User: How can a nanobody grip a helical surface where leucines and alanines lie beside acidic side chains? It has to cover the nonpolar patch without stranding charges away from water. The target is a bacterial DUF4440 domain-containing protein.

Target sequence: MTLPNWPTSAPEDEILALSLAKFGWKTSGDIDCVEELFDDELHFVHITGHVSSKREWIDELRSGRFVYETIEPKGASVAMKDGEAVLTGRAVFTVRMGEHRGVYRLQFTETYVWKGGAWKLRELLTSTY

Starting nanobody: EVQLVESGGGLVQPGRSLTLSCAASGFTVSSYVMGWYRQAPGKQRELVAAIAKTLALYIDSVRGRFTISRDNAKNSIYLQMNSLRPEDTALYYCARFDVKKGGGFGADYWGQGTQVTVSS

This is the structural model for those sequences.
């Protein structure tokens, strides 16, 4: 007998851990895990105002046209609202886009929906701070 | 089989430090999000810190005092606890996060816990 029975963790804690896992997957290049997390109707608003779909963003990551080099989390909080989980946080992102390398202080809002027995990331809004 | 074994707890005076260790077997810690939870008497279990690769997250009450780290060679994670306070008194658990049965994400394995008591 090696599997303990544990109480379930609070959904806010699970969302915090899942968002951190997403940062880890992004920086390690584990794009299959990132793709699984994304809702098929992902709405990803970049700091430029450009909006990417799930397919478009996954293609950018798989092709190597966009690379997350490092992400340094600076804090996050989660609120449950109308059956969804909304995470707001800040982190310092070092990214490479082709020959350009940039360091960005980003504020982000991540909206997770419960769908098919899992939390899926439906909306990701980013801005500088 | 998956096992997580915490150690390093003890009785200490306020303001002192402790290092908790969590030795993992049956999986590679670097492949998972790992976390430390704590449960004080009469309170709900709460996430304290989590680590994914080199990225760490902390609850506000411990940020700046606690540090989570990982040693891949020893397949272990650690929690360095500085400036301990009486309210840090709790049973501390190491946890692994993964996709649960049914597709959710959360803690799927826990250790037995190690007691930290901060008191005179």
């Amino acid at each position: 007998m090696t599997l303990p029975n544990w109480p379930t963790s609070a959904p806010e804690d699970e969302i915090l851990a899942l968002s951190l896992a997403k940062f880890g997957w992004k920086t390690s290049g584990d794009i299959d895990c990132v793709e699984e997390l994304f809702d098929d109707e992902l709405h990803f608003v970049h700091i430029t105002g450009h909006v990417s779909s799930k397919r478009e963003w996954i293609d950018e990551l798989r092709s190597g046209r966009f690379v997350y080099e490092t992400i340094e989390p600076k804090g996050a909080s989660v609120a449950m609202k109308d059956g969804e989980a909304v995470l707001t946080g800040r982190a310092v992102f070092t990214v490479r886009m082709g020959e350009h390398r940039g360091v960005y202080r980003l504020q982000f809002t991540e909206t997770y929906v419960w769908k098919g027995g899992a939390w899926k990331l439906r909306e990701l809004l980013t801005s500088t701070y | 089989e998956v096992q997580l074994v915490e150690s390093g707890g003890g009785l200490v005076q306020p303001g002192r430090s402790l290092t908790l260790s969590c030795a993992a077997s049956g999986f590679t810690v670097s492949s998972y999000v790992m976390g430390w939870y704590r449960q004080a008497p009469g309170k709900q279990r709460e996430l304290v810190a989590a680590i994914a690769k080199t990225l760490a997250l902390y609850i506000d009450s411990v940020r700046g005092r606690f540090t989570i780290s990982r040693d891949n060679a020893k397949n272990s994670i650690y929690l360095q606890m500085n400036s301990l306070r009486p309210e840090d008194t709790a049973l501390y658990y190491c946890a692994r996060f993964d996709v649960k049965k049914g597709g959710g994400f959360g803690a799927d394995y826990w250790g037995q816990g190690t007691q930290v008591t901060v008191s005179s």

Model: The starting design lays its CDR loops across the target helix bearing A17, L20 and A21, while its framework meets target W6, P7 and S9. Numbering runs sequentially along each chain, not by an antibody scheme. All structures and binding outcomes here are computed, and none has been measured. Each candidate is compared with the template, the best design so far.

User: What does L55W do in CDR2?

Model: This candidate is predicted to bind far more weakly. Leucine rests against target F23 and P73, whereas with tryptophan the nanobody cannot be placed reliably. The indole may be too bulky for that spot, though there are no trustworthy new contacts to confirm it.

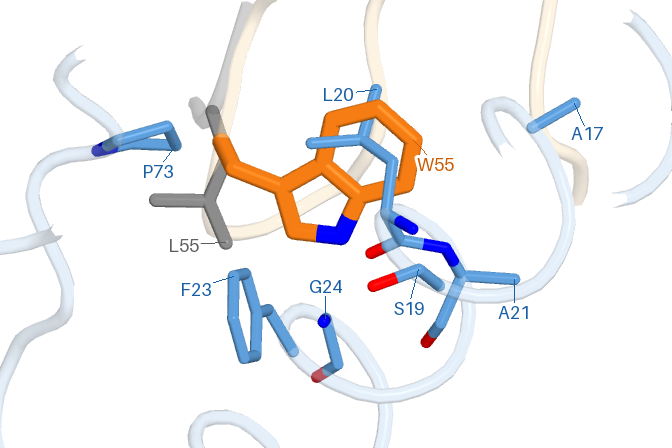
L55W laid onto the earlier pose near target F23 and P73, with the old side chain gray, the new one orange and target residues blue. The close-ups each come from a single predicted structure, whose polar contacts are dashed; a bond that most other predictions lack is treated as absent in the text.

User: And F97R, in CDR3?

Model: Binding is much less likely, by the model. The phenylalanine covers target A17, and the arginine version finds no dependable binding position. Bringing a charge onto a nonpolar part of the helix is a plausible cause.

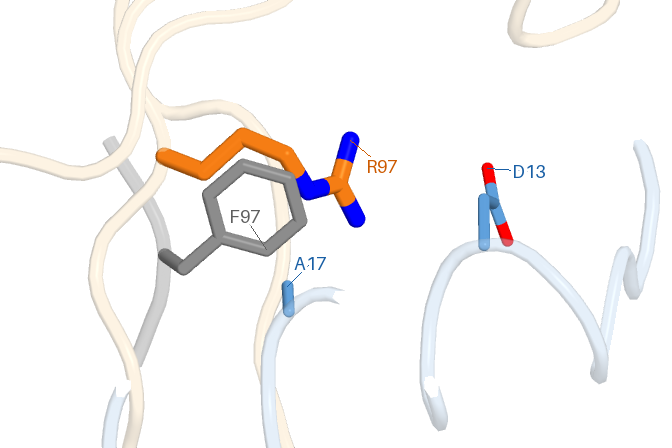
F97R beside target D13 and A17.

User: How does K53S fare in CDR2?

Model: Predicted binding is about the same, so the template stays. Lysine lies against target G24, while serine makes no lasting contact, and framework Y37 picks up target W6. The lysine's contact appears dispensable here.

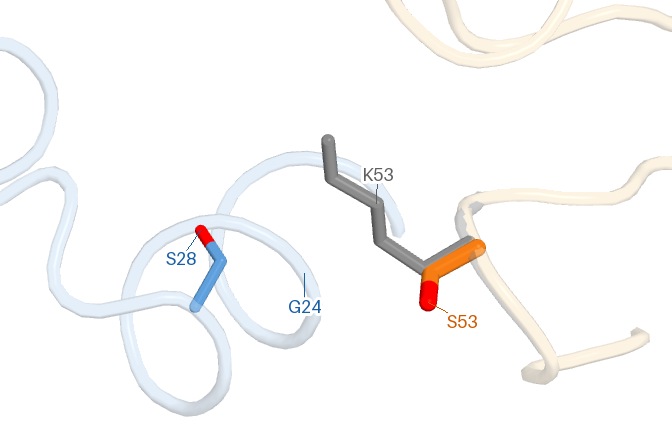
K53S with target G24 and S28.

User: What about L57I in the same loop?

Model: The candidate is about as likely to bind as the template, by the model, and is not kept. Both isomers touch target L16 and L20, and isoleucine also reaches P73. Either shape seems to serve, and the added contact brings no evident gain.

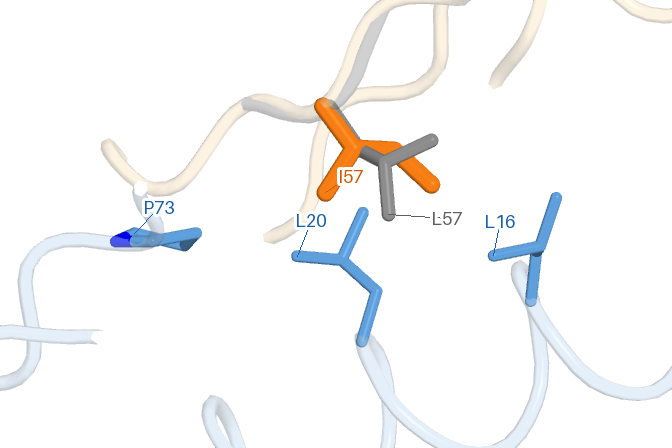
L57I among target L16, L20 and P73.

User: What happens with F105V in CDR3?

Model: It is predicted to bind far more tightly and becomes the template. Phenylalanine sits on target A17 and L18, while valine lies against E14. Binder V99 now meets target L18 and A21, and framework R63 hydrogen-bonds to the backbone of target K74. Binder K100 gives up its salt bridge to target E14, and binder G104 its backbone hydrogen bond to target G117. Removing the ring may let the loop resettle, with V99 covering the nonpolar surface.

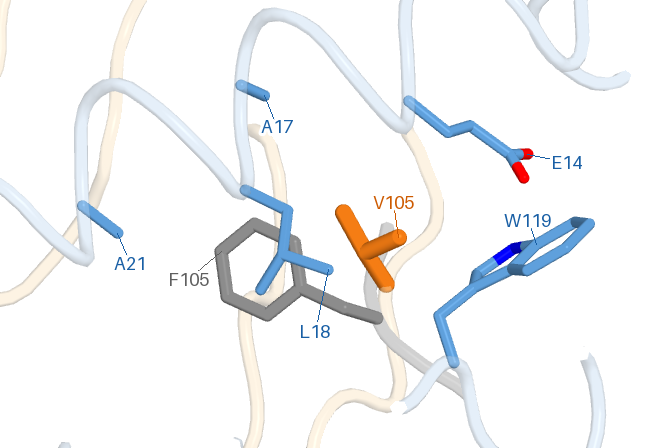
F105V with target E14, A17, L18 and A21.

User: With that valine in place, what does A56P do?

Model: Expected binding hardly moves, and alanine stays. Either residue at this CDR2 position only grazes target P73. Elsewhere, the backbone of binder G106 gains a hydrogen bond to target E14, while binder V105 and W110 lose their hold on target E14 and W6, respectively. These shifts may offset each other.

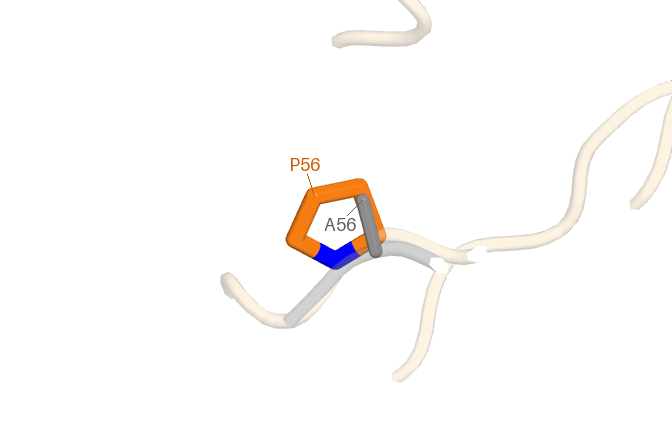
A56P, with no target residue near enough to draw.

User: How about K101F in CDR3?

Model: The model makes this candidate far less likely to bind. Lysine lies along target D32 and E36, but phenylalanine finds no stable partner. Binder V99 also loses target A21 and W25, and framework L47 loses target D13. A flexible, positive side chain probably suits this acidic patch and helps position the loop.

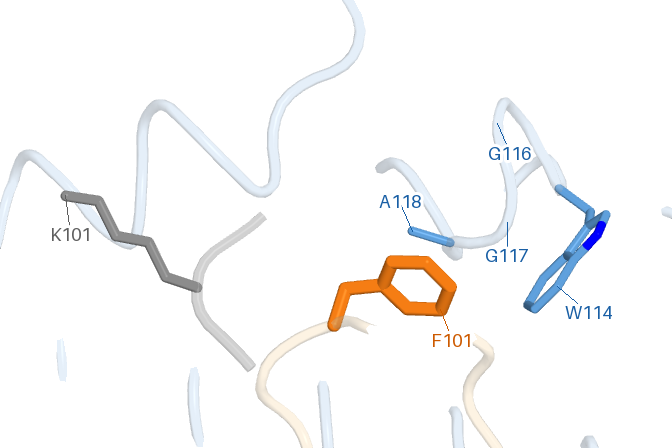
K101F, with the old binder laid onto the new pose, near target W114, G116, G117 and A118.

User: Back in CDR2, what comes of K53P?

Model: Weaker binding is predicted. Proline loses the lysine's contact with target G24, but serine does so too, harmlessly, in the earlier template. That points toward proline's constrained backbone or missing amide hydrogen as the problem.

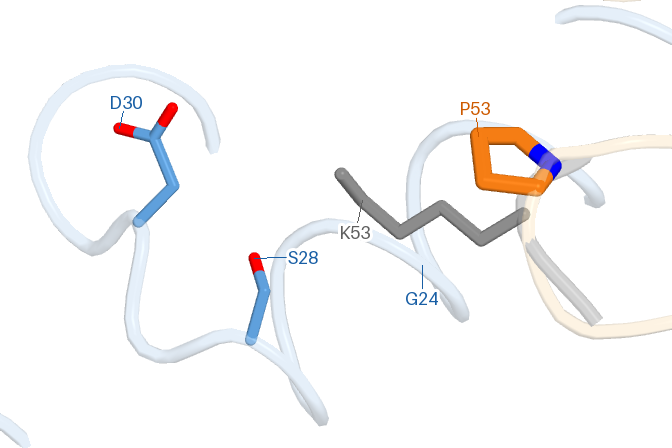
K53P near target G24, S28 and D30.

User: And G106N in CDR3?

Model: This mutation is predicted to tighten binding, and it joins F105V in the template. Glycine and asparagine both merely brush target S9 and E14, so the contacts don't explain the gain. Replacing a glycine might steady this glycine-rich loop, but that is conjecture.

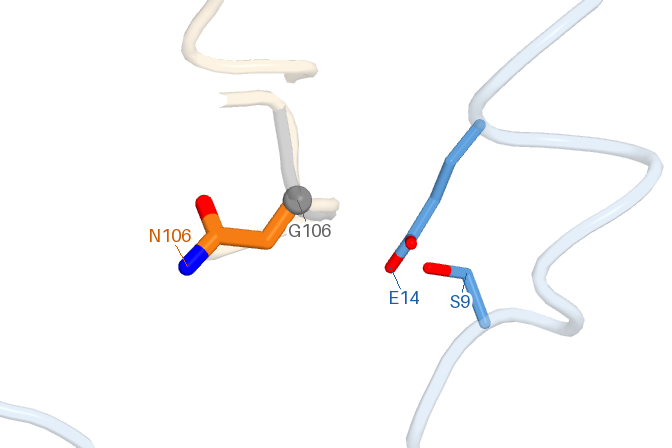
G106N beside target S9 and E14.

User: What does V105K do next door?

Model: The candidate is less likely to bind, by the model, so valine remains. Valine rests on target E14, whereas lysine only skims T8 and E14, with no salt bridge. The backbone hydrogen bond to target W119 passes from binder G103 to G102, and binder K101 and W110 lose target E36 and P7, respectively. Taken with the phenylalanine result, this suggests that a compact side chain seats the loop best.

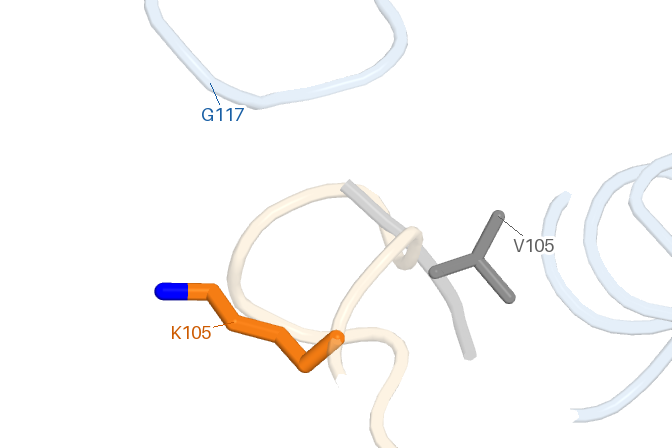
V105K, with the old binder laid onto the new pose, near target G117.

User: What is the effect of A52S in CDR2?

Model: Predicted binding is much weaker. Both residues touch target L20, though neighboring binder K53 loses target G24. Since that contact seems dispensable in K53S, the likelier cost is a hydroxyl pressed against leucine, shedding water without gaining a hydrogen bond to the target.

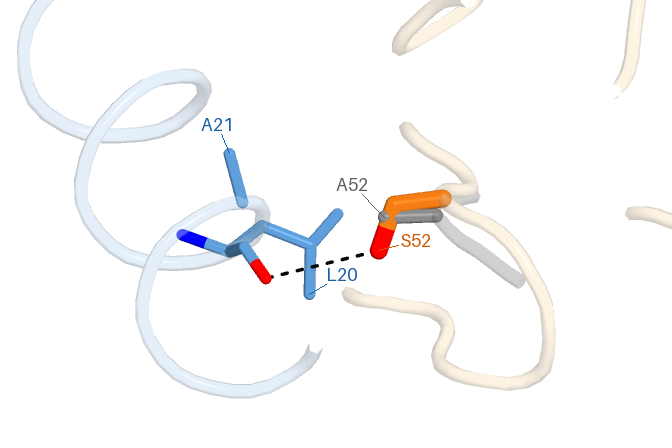
A52S with target L20 and A21.

User: How does V99F turn out in CDR3?

Model: By the model, it is far less likely to bind. Valine fits against target L18, A21 and W25, and phenylalanine keeps these and adds A17. Framework Y37 and R45 gain target W6, but Y37 loses its hydrogen bond to target D13, and binder V33 and K53 lose target A17 and G24, respectively. The larger ring seems to win its extra contact by displacing other parts of the binder.

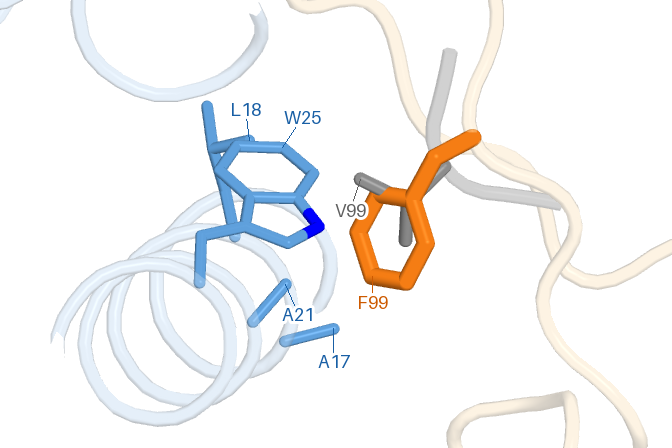
V99F among target A17, L18, A21 and W25.

User: And Y109V, further along CDR3?

Model: There is no appreciable change in predicted binding, and the template keeps tyrosine. Although it touches target L3 in the starting design, it has no persistent contact in the current template, and neither does valine. The position appears to contribute little.

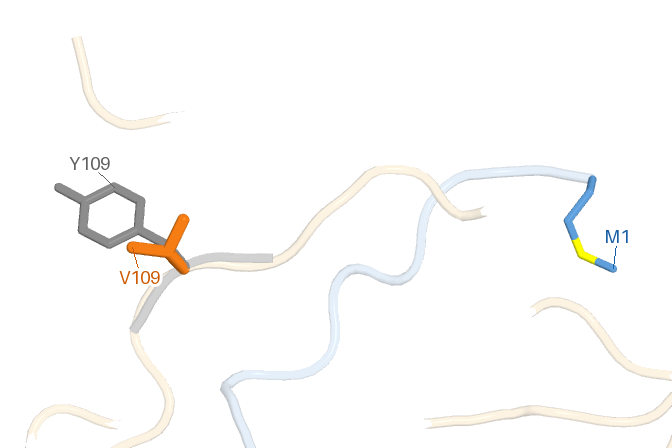
Y109V near target M1.

User: What does L55I give in CDR2?

Model: It is predicted to bind more tightly and is carried forward with F105V/G106N. Leucine touches target F23, I71 and P73, while isoleucine trades I71 for L20. Branching nearer the backbone may fit the helix better, without the bulk that tryptophan brings.

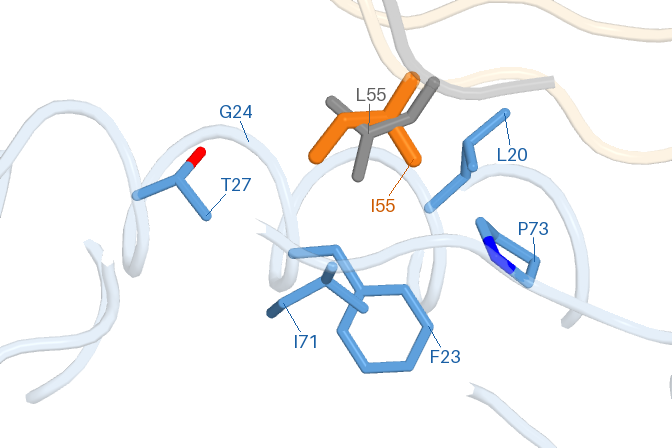
L55I with target L20, F23, I71 and P73.

User: What about K101Y in CDR3?

Model: The prediction is weaker binding, so lysine stays. Tyrosine retains the lysine's current contacts with target C33 and E36, and binder V105 gains target L18. However, binder G103 loses its backbone hydrogen bond to target W119, and binder K53 leaves target S28. As with phenylalanine, a neutral ring seems a poor substitute for a flexible cation beside these acids.

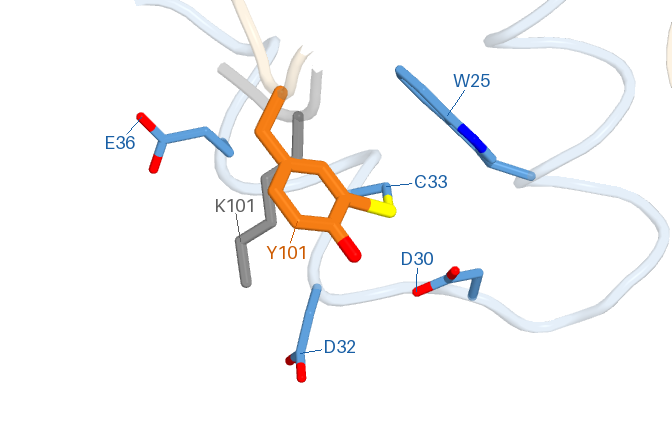
K101Y near target D32, C33 and E36.

User: And V99D in that loop?

Model: This candidate is much less likely to bind, by the model. Aspartate still touches target A21 and W25 but loses the valine's contact with L18. Binder V105 picks up target A17 and L18, while binder R63 and K53 let go of target K74 and S28, respectively. Burying a carboxylate on nonpolar surface is probably costly, so polarity appears to matter here as well as size.

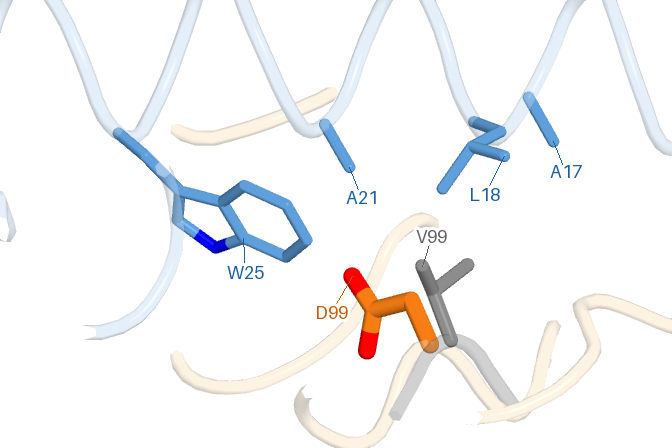
V99D among target A17, L18, A21 and W25.

User: Which design comes out best overall?

Model: F105V/G106N/L55I, which is predicted to bind far more tightly than the starting nanobody and has a confidently modelled interface.

Its sequence: EVQLVESGGGLVQPGRSLTLSCAASGFTVSSYVMGWYRQAPGKQRELVAAIAKTIALYIDSVRGRFTISRDNAKNSIYLQMNSLRPEDTALYYCARFDVKKGGGVNADYWGQGTQVTVSS

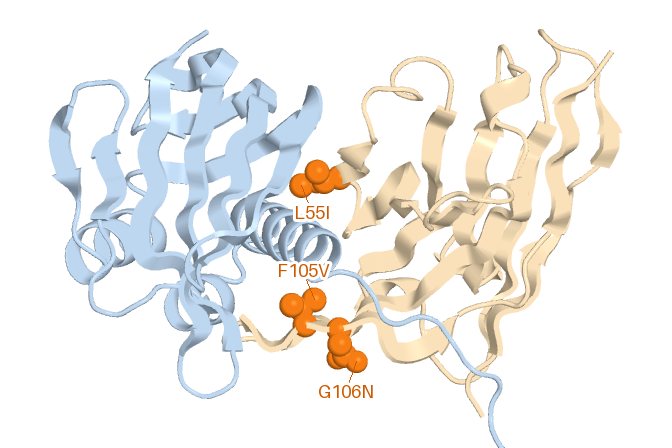
The whole final complex, with the target pale blue, the binder pale orange and the side chains of F105V/G106N/L55I as orange spheres.

User: So what does this target want from a binder?

Model: The predictions favor closely fitted nonpolar side chains over the target's helix. In CDR2, that means alanine at 52 against target L20, isoleucine at 55 against L20, F23 and P73, and leucine or isoleucine at 57 against L16 and L20. In CDR3, it means phenylalanine at 97 over target A17 and valine at 99 against L18, A21 and W25.

Around that core, they favor lysine at binder 101 beside target E36, compact valine at 105, and asparagine over glycine at 106. The best model also has hydrogen bonds from framework Y37 and R63 to target D13 and K74, and from the CDR3 backbone to target S9, W119 and K120, though no mutation isolates their worth.

The changes to avoid in the binder, by these predictions, are polar or charged groups at 52, 97 and 99, aromatic rings at 55, 99, 101 and 105, lysine at 105 and proline at 53. On this surface, matching size and polarity appears to matter more than adding contacts.